The target is Cysteine-rich CPCC, from Bacteroidota.

Target sequence: MKIERPHIKLHRIDNQTVLDVDTWELKDIIEDYLREECEIDYEFFQEINPELAKTNYESYRLFFSKEYSENKIVDFLKKYSDKELIEIVQFQRAQANGRFYCDCCGYNTLNEKPNGTYQICTICFWEDDPIQKNDPNYKGGANRVSLNQAKKNFAEFGACERDLIKNVQKVHRSDIRNPKYEAE

Starting minibinder sequence: MFKIYFSPSFQAFLKKVLGIAEINENEEDLKYVKERLKHRLSRIIEDDGENEDYEEIKELIKKIESMDFEELKELIKFLSEHEGDLKFELK

The two are predicted to dock like this:
Amino acid sequence: MKIERPHIKLHRIDNQTVLDVDTWELKDIIEDYLREECEIDYEFFQEINPELAKTNYESYRLFFSKEYSENKIVDFLKKYSDKELIEIVQFQRAQANGRFYCDCCGYNTLNEKPNGTYQICTICFWEDDPIQKNDPNYKGGANRVSLNQAKKNFAEFGACERDLIKNVQKVHRSDIRNPKYEAE
Amino acid sequence: MFKIYFSPSFQAFLKKVLGIAEINENEEDLKYVKERLKHRLSRIIEDDGENEDYEEIKELIKKIESMDFEELKELIKFLSEHEGDLKFELK
Repeated sequence: MKIERPHIKLHRIDNQTVLDVDTWELKDIIEDYLREECEIDYEFFQEINPELAKTNYESYRLFFSKEYSENKIVDFLKKYSDKELIEIVQFQRAQANGRFYCDCCGYNTLNEKPNGTYQICTICFWEDDPIQKNDPNYKGGANRVSLNQAKKNFAEFGACERDLIKNVQKVHRSDIRNPKYEAE
Repeated sequence: MFKIYFSPSFQAFLKKVLGIAEINENEEDLKYVKERLKHRLSRIIEDDGENEDYEEIKELIKKIESMDFEELKELIKFLSEHEGDLKFELK
């Protein structure tokens, strides 16, 4: 069977199932799926192309045992788009790296769990106020607007409050958003 | 003389209140900026416990009570221009 998507290629070489992925994130989530679903250790596969690594490309080729059914890999790949898989891995990586999501914009800008720490998100400038966290409609705490209003503000003009637009940083491609984030 | 190291969180806070103070010149925003600044300075003292090197911060908190907009903006600008491992002498 052959699957070819922008970042994922599933095919066969010498009657052996081979999966090519162009990011370590995709390799990571697929390996985790195989470990969880099939209880398979990583000893069955892995090849890194060092020539691509020298050119700032990351590419990975995973070789599967001929005894292993590719149907589970196919079913997994049909269930999720490349974008969805990348977002799942980025969410898991953010949790593993000790970074935490901002309650207002959902990006992983915080260095400690936001339990009323008064940390300020660099992307939206929301300040982690314990009262406003526990009551999303409460205004006039550390932030002049409520959390629910700040979420709407961020969606509209990119900051938790209009006066802070010049202070915020643009979302960078390495910034990870909570996959469960809901803007309103 | 004492030395204060500004955390990234406190530096972000100073940018926040400076942004508000530069845009808005009304009594409600003046009160808000004063209360927020006093609160964040008080947290510096509380996090370090009984460190007497913070007596200058305590004096600054008292001075903030009586500042007008221009004095407060000048203070915030001064604090904001001292980033990273900044040290300053409060006089």

All structures and effects described here come from computational prediction, and none has been confirmed by experiment.

The first design makes the edits H39V and R40W in the binder's second helix, and predicted binding is much weaker. In the starting design, H39 rests against the target's Y118, while R40 hydrogen bonds to the backbone of Y118 and forms a salt bridge with the target's E127. The variant cannot be placed reliably on the target, so its contacts are unknown. Valine may be too short to reach the tyrosine, or tryptophan too bulky for the space beside it.

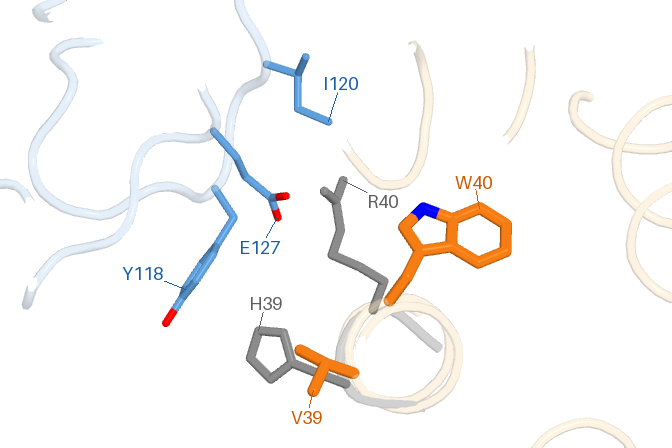
H39V and R40W are laid onto the earlier pose near the target's Y118, I120 and E127, with old side chains in gray, new ones in orange and target residues in blue. Throughout, dashed lines are the polar contacts of just the one model drawn; only those that persist from model to model count as bonds in the text.

K15R with K16R, in the first helix, is expected to reduce affinity sharply. K15 lies against the target's F125, and its backbone hydrogen bonds to N167. K16 runs past the target's F125 and L164, forms a salt bridge with E127, and hydrogen bonds to N143 and the backbone of A142. No dependable complex emerges with the arginines. Both edits keep the positive charge, which suggests a problem of shape: a broad, flat guanidinium group may not fit where lysine's compact tip does.

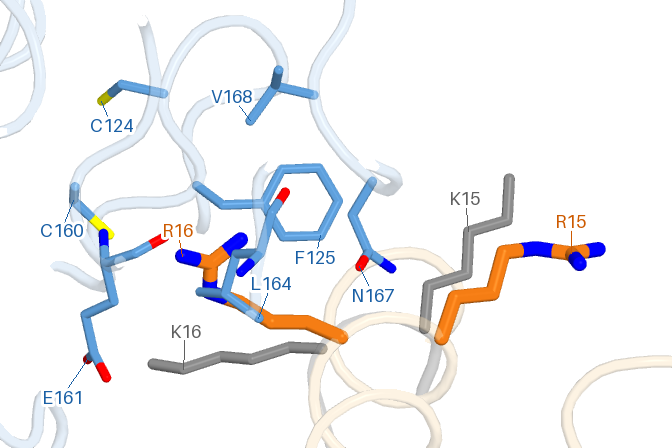
K15R and K16R are overlaid on the earlier pose, with target residues including F125, L164 and N167.

The design carrying A12L and Y54Q comes out ahead in the prediction. A12, in the first helix, reaches only the target's I120, whereas leucine also meets T122 and F125. Position 54, in the third helix, has no lasting contact with the target as either residue. Covering more of this largely nonpolar patch is the likelier source of the gain, although neither edit is tested alone. Both are carried forward in what is now the best design so far.

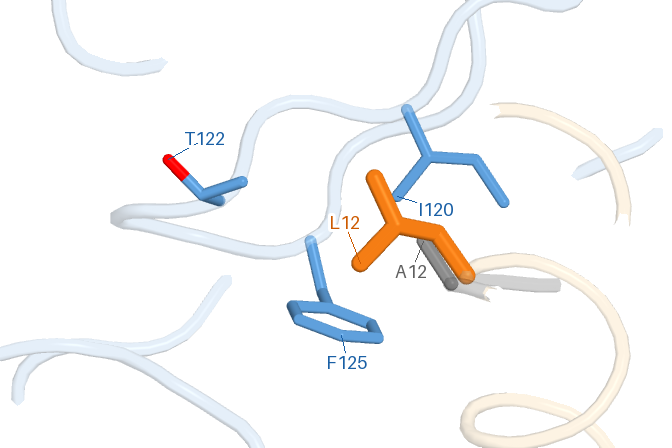
A12L is shown with the target's I120, T122 and F125.

Adding S9I and L12W is computed to be highly unfavorable. S9, in the first helix, only grazes the target's Y118, Q119 and I120, while L12 sits against I120, T122 and F125. The prediction finds no convincing placement for the variant. Tryptophan may overfill a patch that accommodates leucine, or the branched isoleucine may crowd the neighboring target strand.

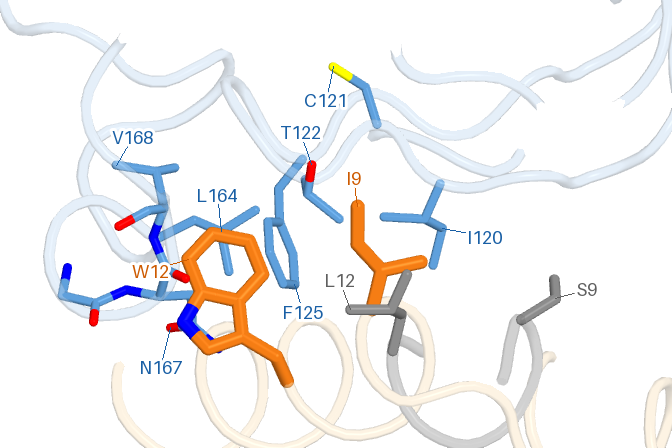
S9I and L12W are superimposed on the earlier pose, near target residues including I120, T122 and F125.

K15T together with G19H is predicted to weaken binding greatly. In the best design so far, K15 contacts the target's F125 and N167, and G19, a helical turn further on, just brushes D163 and N167. The variant's position on the target is too uncertain to give contacts. A histidine ring may need more room than the target's helix leaves, and threonine lacks the long chain that lysine lays against F125. Either could be responsible.

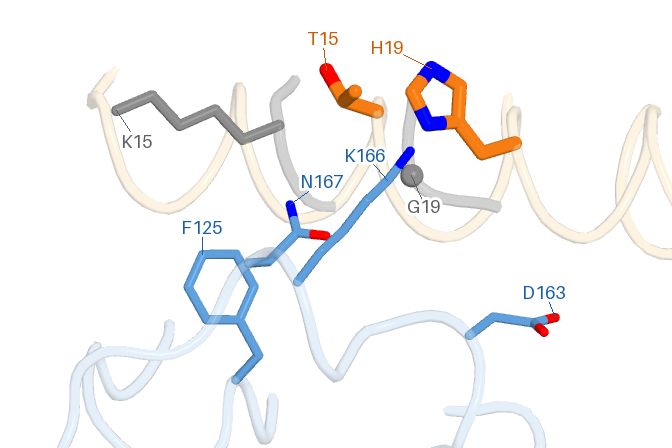
K15T and G19H are laid onto the earlier pose beside the target's F125, D163, K166 and N167.

The pair G19T and I23A is expected to enhance affinity. Where glycine hardly reaches the target, T19 nestles against L164, K166 and N167 and hydrogen bonds to N167. At the end of the same binder helix, alanine gives up most of the contact that I23 makes with the target's D163, and the binder's F13 also loosens from I120. Threonine's methyl and hydroxyl groups plausibly suit this mixed surface, though taking a hydrophobic side chain away from an aspartate could also help. Both edits join A12L and Y54Q in the best design so far.

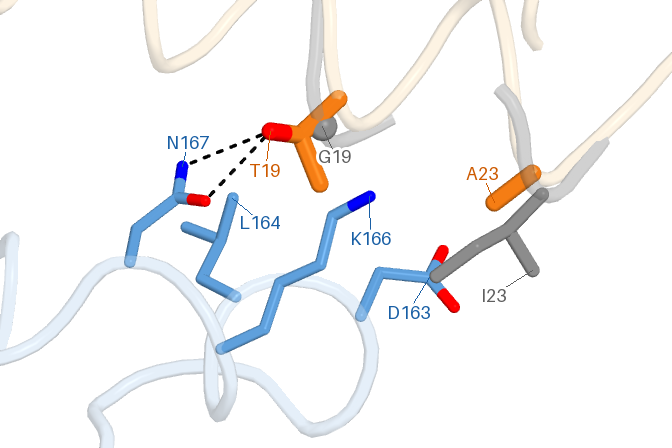
G19T and I23A are shown with the target's D163, L164, K166 and N167.

With F13K and Y32W, the design falls far behind in the prediction. F13 only skims the target's I120 and E127, but K13 forms a salt bridge with E127, hydrogen bonds to N143 and the A142 backbone, and touches L164. In the second helix, W32 stays against the target's R144, leans on A142, and moves the backbone hydrogen bond of Y32 from A142 to G141.

The binder also shifts on the target. Its S9 and F10 settle against I120, but L12 leaves I120 and T122, and S9 loses the hydrogen bond it makes to the Y118 backbone in the best design so far. The partners of K13 are ones that K16 normally engages, so the new lysine may compete for that site and pull the helix out of register.

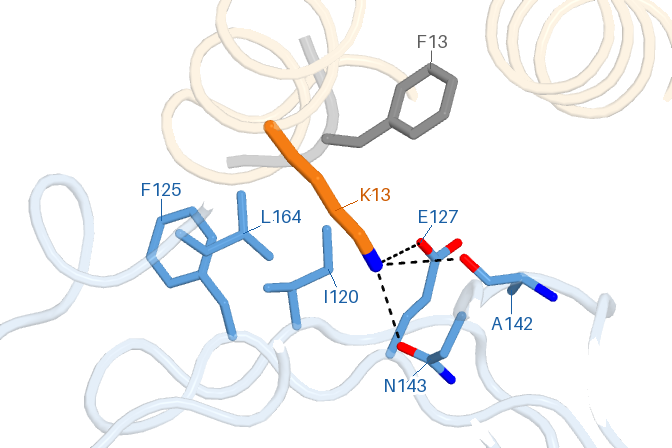
F13K is shown with the old binder laid onto the new pose, among the target's I120, F125, E127, A142, N143 and L164.

Combining F13K with I76V again makes predicted binding much weaker. I76, in the fourth helix, has no regular contact with the target, F13 has only faint ones, and the variant yields no trustworthy complex. A second large loss with a different companion edit casts suspicion on K13, although an effect of V76 on the binder's own fold is not excluded.

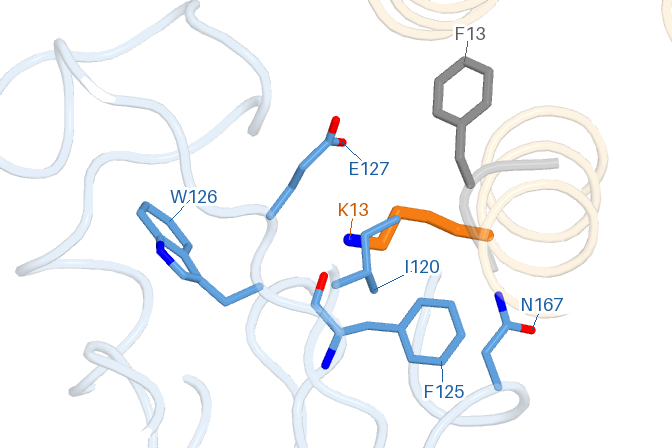
F13K is overlaid on the earlier pose, near target residues including I120, F125 and E127.

S9N with Y32W leaves predicted binding essentially unchanged. N9 keeps the serine's hydrogen bond to the backbone of the target's Y118 and adds one to the I120 backbone. W32 still lies against R144 and bonds to the backbone of G141 in place of A142. Tryptophan thus appears tolerable here, which points further toward K13 as the cause of the earlier loss. Neither edit is kept.

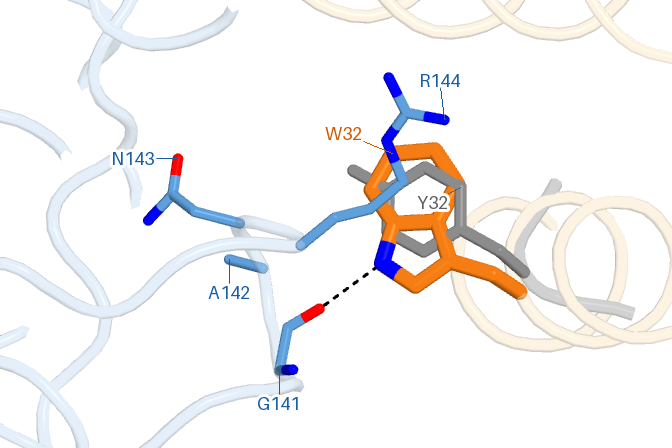
Y32W is shown beside the target's G141, A142, N143 and R144.

The design with D29A and R40Q comes out about level in the prediction and is not adopted. D29, in the second helix, forms a salt bridge with the target's R144 but also lies near the like-charged D163. Alanine removes both interactions, which may roughly cancel. Q40 replaces the arginine's salt bridge to E127 with a hydrogen bond and loses the bond to the Y118 backbone. These binder charges seem less important than their contacts suggest.

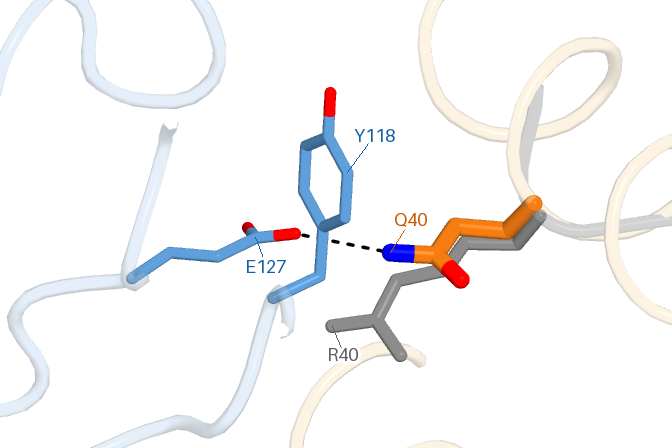
R40Q is shown with the target's Y118 and E127, the old binder laid onto the new pose.

F13R plus R40M is computed to be neutral, and the best design so far stands. R13 lies along the target's Y118, I120 and E127 and forms a salt bridge with E127, while M40 makes none of the contacts of R40. The binder's K16 gains contact with I120, and L12 loses T122. The new arginine may simply take over from the old one. Unlike K13, it stays away from the target's A142 and N143, so positive charge at position 13 is probably not harmful in itself.

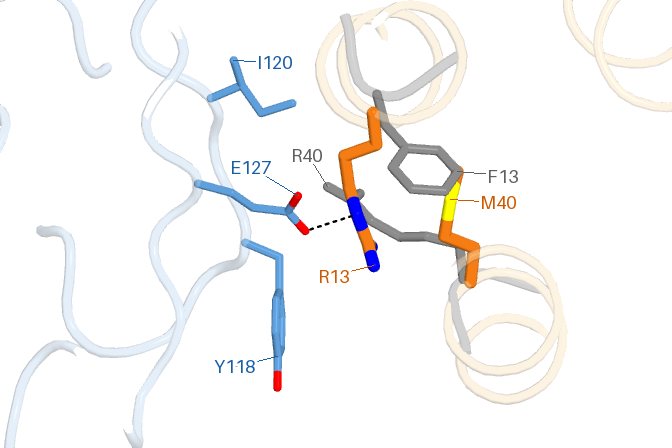
F13R and R40M are shown with the target's Y118, I120 and E127.

K16P and R36K together are expected to reduce affinity severely. Proline removes the lysine's links to the target's E127, A142 and N143, and tends to disrupt a helix. R36, in the second helix, forms a salt bridge with E127 and rests on A142, and a shorter lysine might not do both. With no reliable structure for the complex, K16P is the stronger suspect on chemical grounds only.

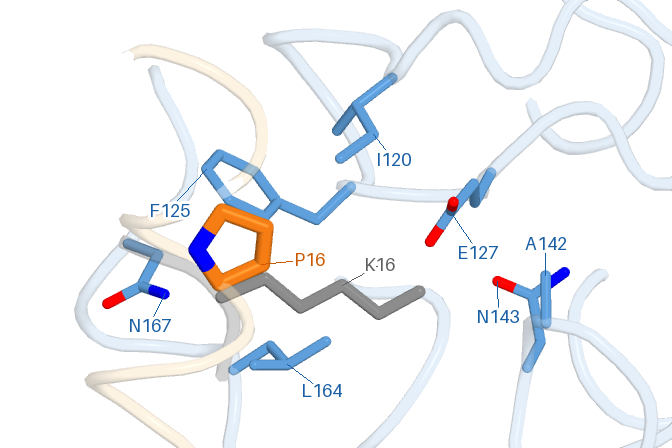
K16P is superimposed on the earlier pose, among target residues including F125, E127, A142, N143 and L164.

Predicted binding is also far weaker with K16V and Y32L. Valine is too short and nonpolar to reproduce the bonds of K16 to the target's E127, A142 and N143. Leucine lacks the hydroxyl with which Y32 bonds to the A142 backbone, and the ring that lies against R144. The variant finds no credible docking position, perhaps because both edits strip polar contacts from the same target loop.

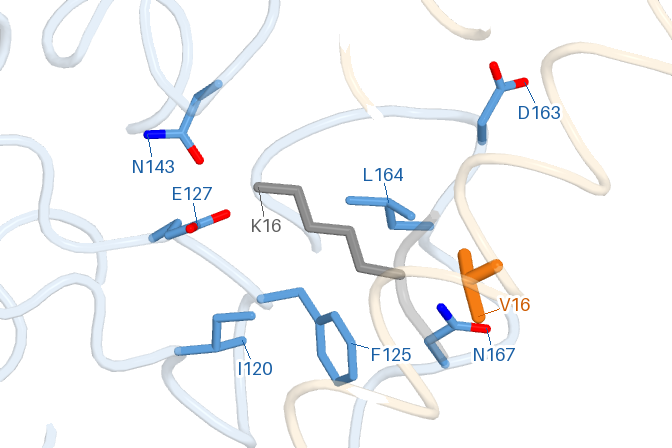
K16V is laid onto the earlier pose, near target residues including F125, E127, N143 and L164.

The edits D29F and R40K are predicted to weaken binding substantially. F29 gives up the salt bridge to the target's R144 and only grazes G141, A142 and R144, while K40 holds neither E127 nor Y118. The binder's Y32 moves off R144 onto G141 and A142, S9 and R43 lose their contacts with Y118, and K16 picks up I120. Since other designs tolerate losing the salt bridges of D29 and R40, the wider rearrangement is the likelier cause, possibly set off by the bulky phenylalanine.

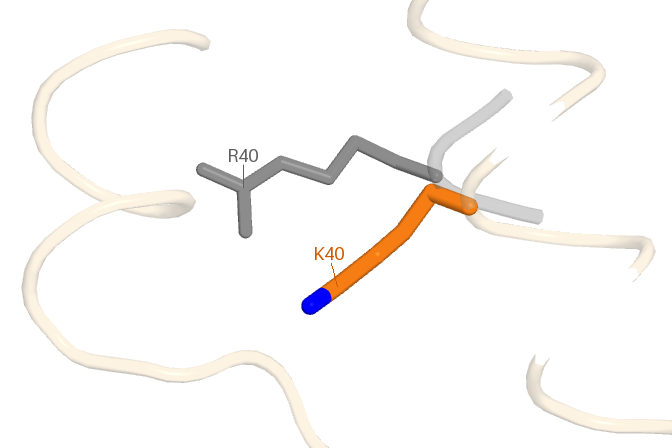
R40K is shown with the old binder laid onto the new pose, with no target residue close enough to be drawn.

N24R with D29N has little effect on expected affinity, and neither edit is retained. In the loop after the first helix, R24 turns the hydrogen bond of N24 with the target's D163 into a salt bridge, but brings positive charge close to R144. N29 exchanges the salt bridge with R144 for a hydrogen bond and removes the repulsion from D163. The binder's Y32 gains contact with A142, and S9 loses its bond to Y118. With opposite target charges so close together, gains and costs may offset each other.

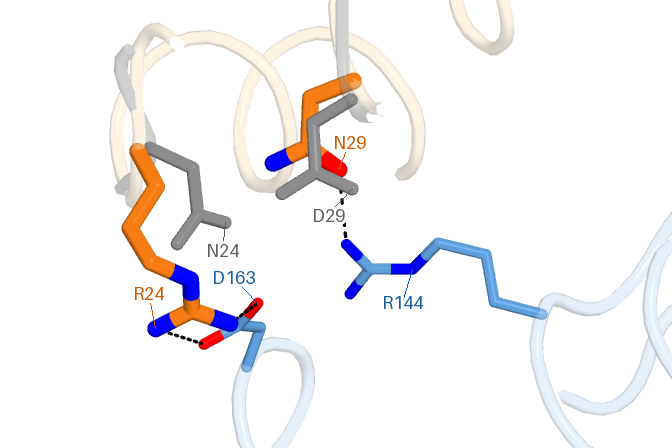
N24R and D29N are shown with the target's R144 and D163.

The design bearing K16R and A23F comes out well behind in the prediction. R16 still touches the target's F125 but bonds to the backbone of N167, abandoning E127, A142, N143 and L164. F23 meets the target's F44, whereas alanine just brushes D163. The binder also loses the S9 bond to Y118, the L12 contact with T122 and the close fit of T19 against N167. This supports the idea that arginine does not fit the lysine's site, though F23 may share the blame.

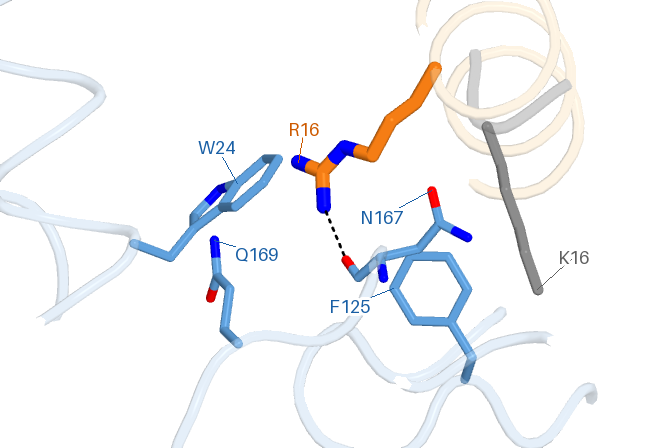
K16R is shown with the target's W24, F125, N167 and Q169, the old binder laid onto the new pose.

F13H with D29A is computed to make no appreciable difference, so it is not carried forward. H13 hydrogen bonds to the target's E127, which phenylalanine only skims, while the binder's R36 loses its salt bridge to that residue. A29 again has no lasting target contact. One partner of E127 may simply be replacing another.

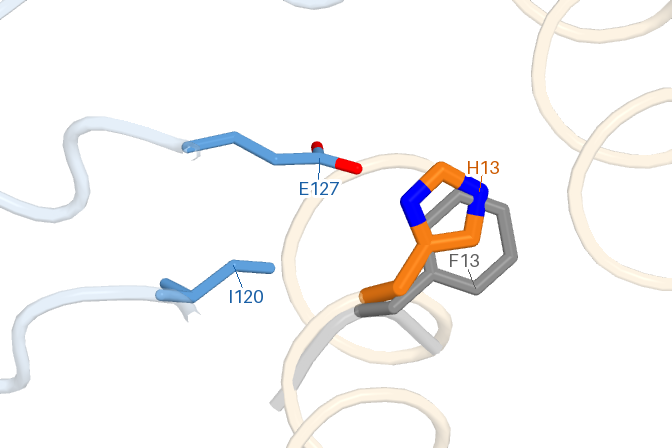
F13H is shown with the target's I120 and E127.

The best design overall carries A12L, G19T, I23A and Y54Q. Its predicted binding is much stronger than that of the starting design, and its interface is modelled with confidence.

Final sequence: MFKIYFSPSFQLFLKKVLTIAEANENEEDLKYVKERLKHRLSRIIEDDGENEDQEEIKELIKKIESMDFEELKELIKFLSEHEGDLKFELK

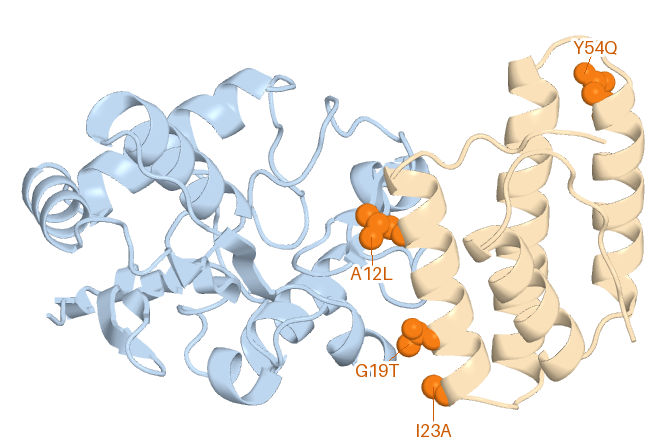
The final complex is shown with the target in pale blue, the binder in pale orange and the side chains that differ from the start as orange spheres.

The predictions favor a first helix that carries lysine at position 16, passing the target's F125 and L164 to reach E127, N143 and the A142 backbone. Every design replacing that lysine does far worse, though always alongside a second edit. On either side, they favor a medium-sized hydrophobic residue, L12, over the target's I120, T122 and F125, and a small polar one, T19, against L164, K166 and N167, with alanine at 23. The binder's S9, K15, I20 and E22 complete this face, meeting the target's Y118, N167, R144 with L164, and K166, respectively.

On the second helix, the predictions favor an aromatic hydrogen-bond donor at 32 beside the target's R144. R36 near E127, and H39 and R43 against Y118, remain in place, but their individual value is unresolved. Positions 24, 29 and 40 tolerate some changes of charge, and extra polar contacts from 9, 13 or 24 bring no net predicted gain in the pairs tried. The edits to avoid, all judged from paired changes, are any replacement of K15 or K16, a competing lysine at 13, and bulky rings at 12, 19, 23, 29 or 40.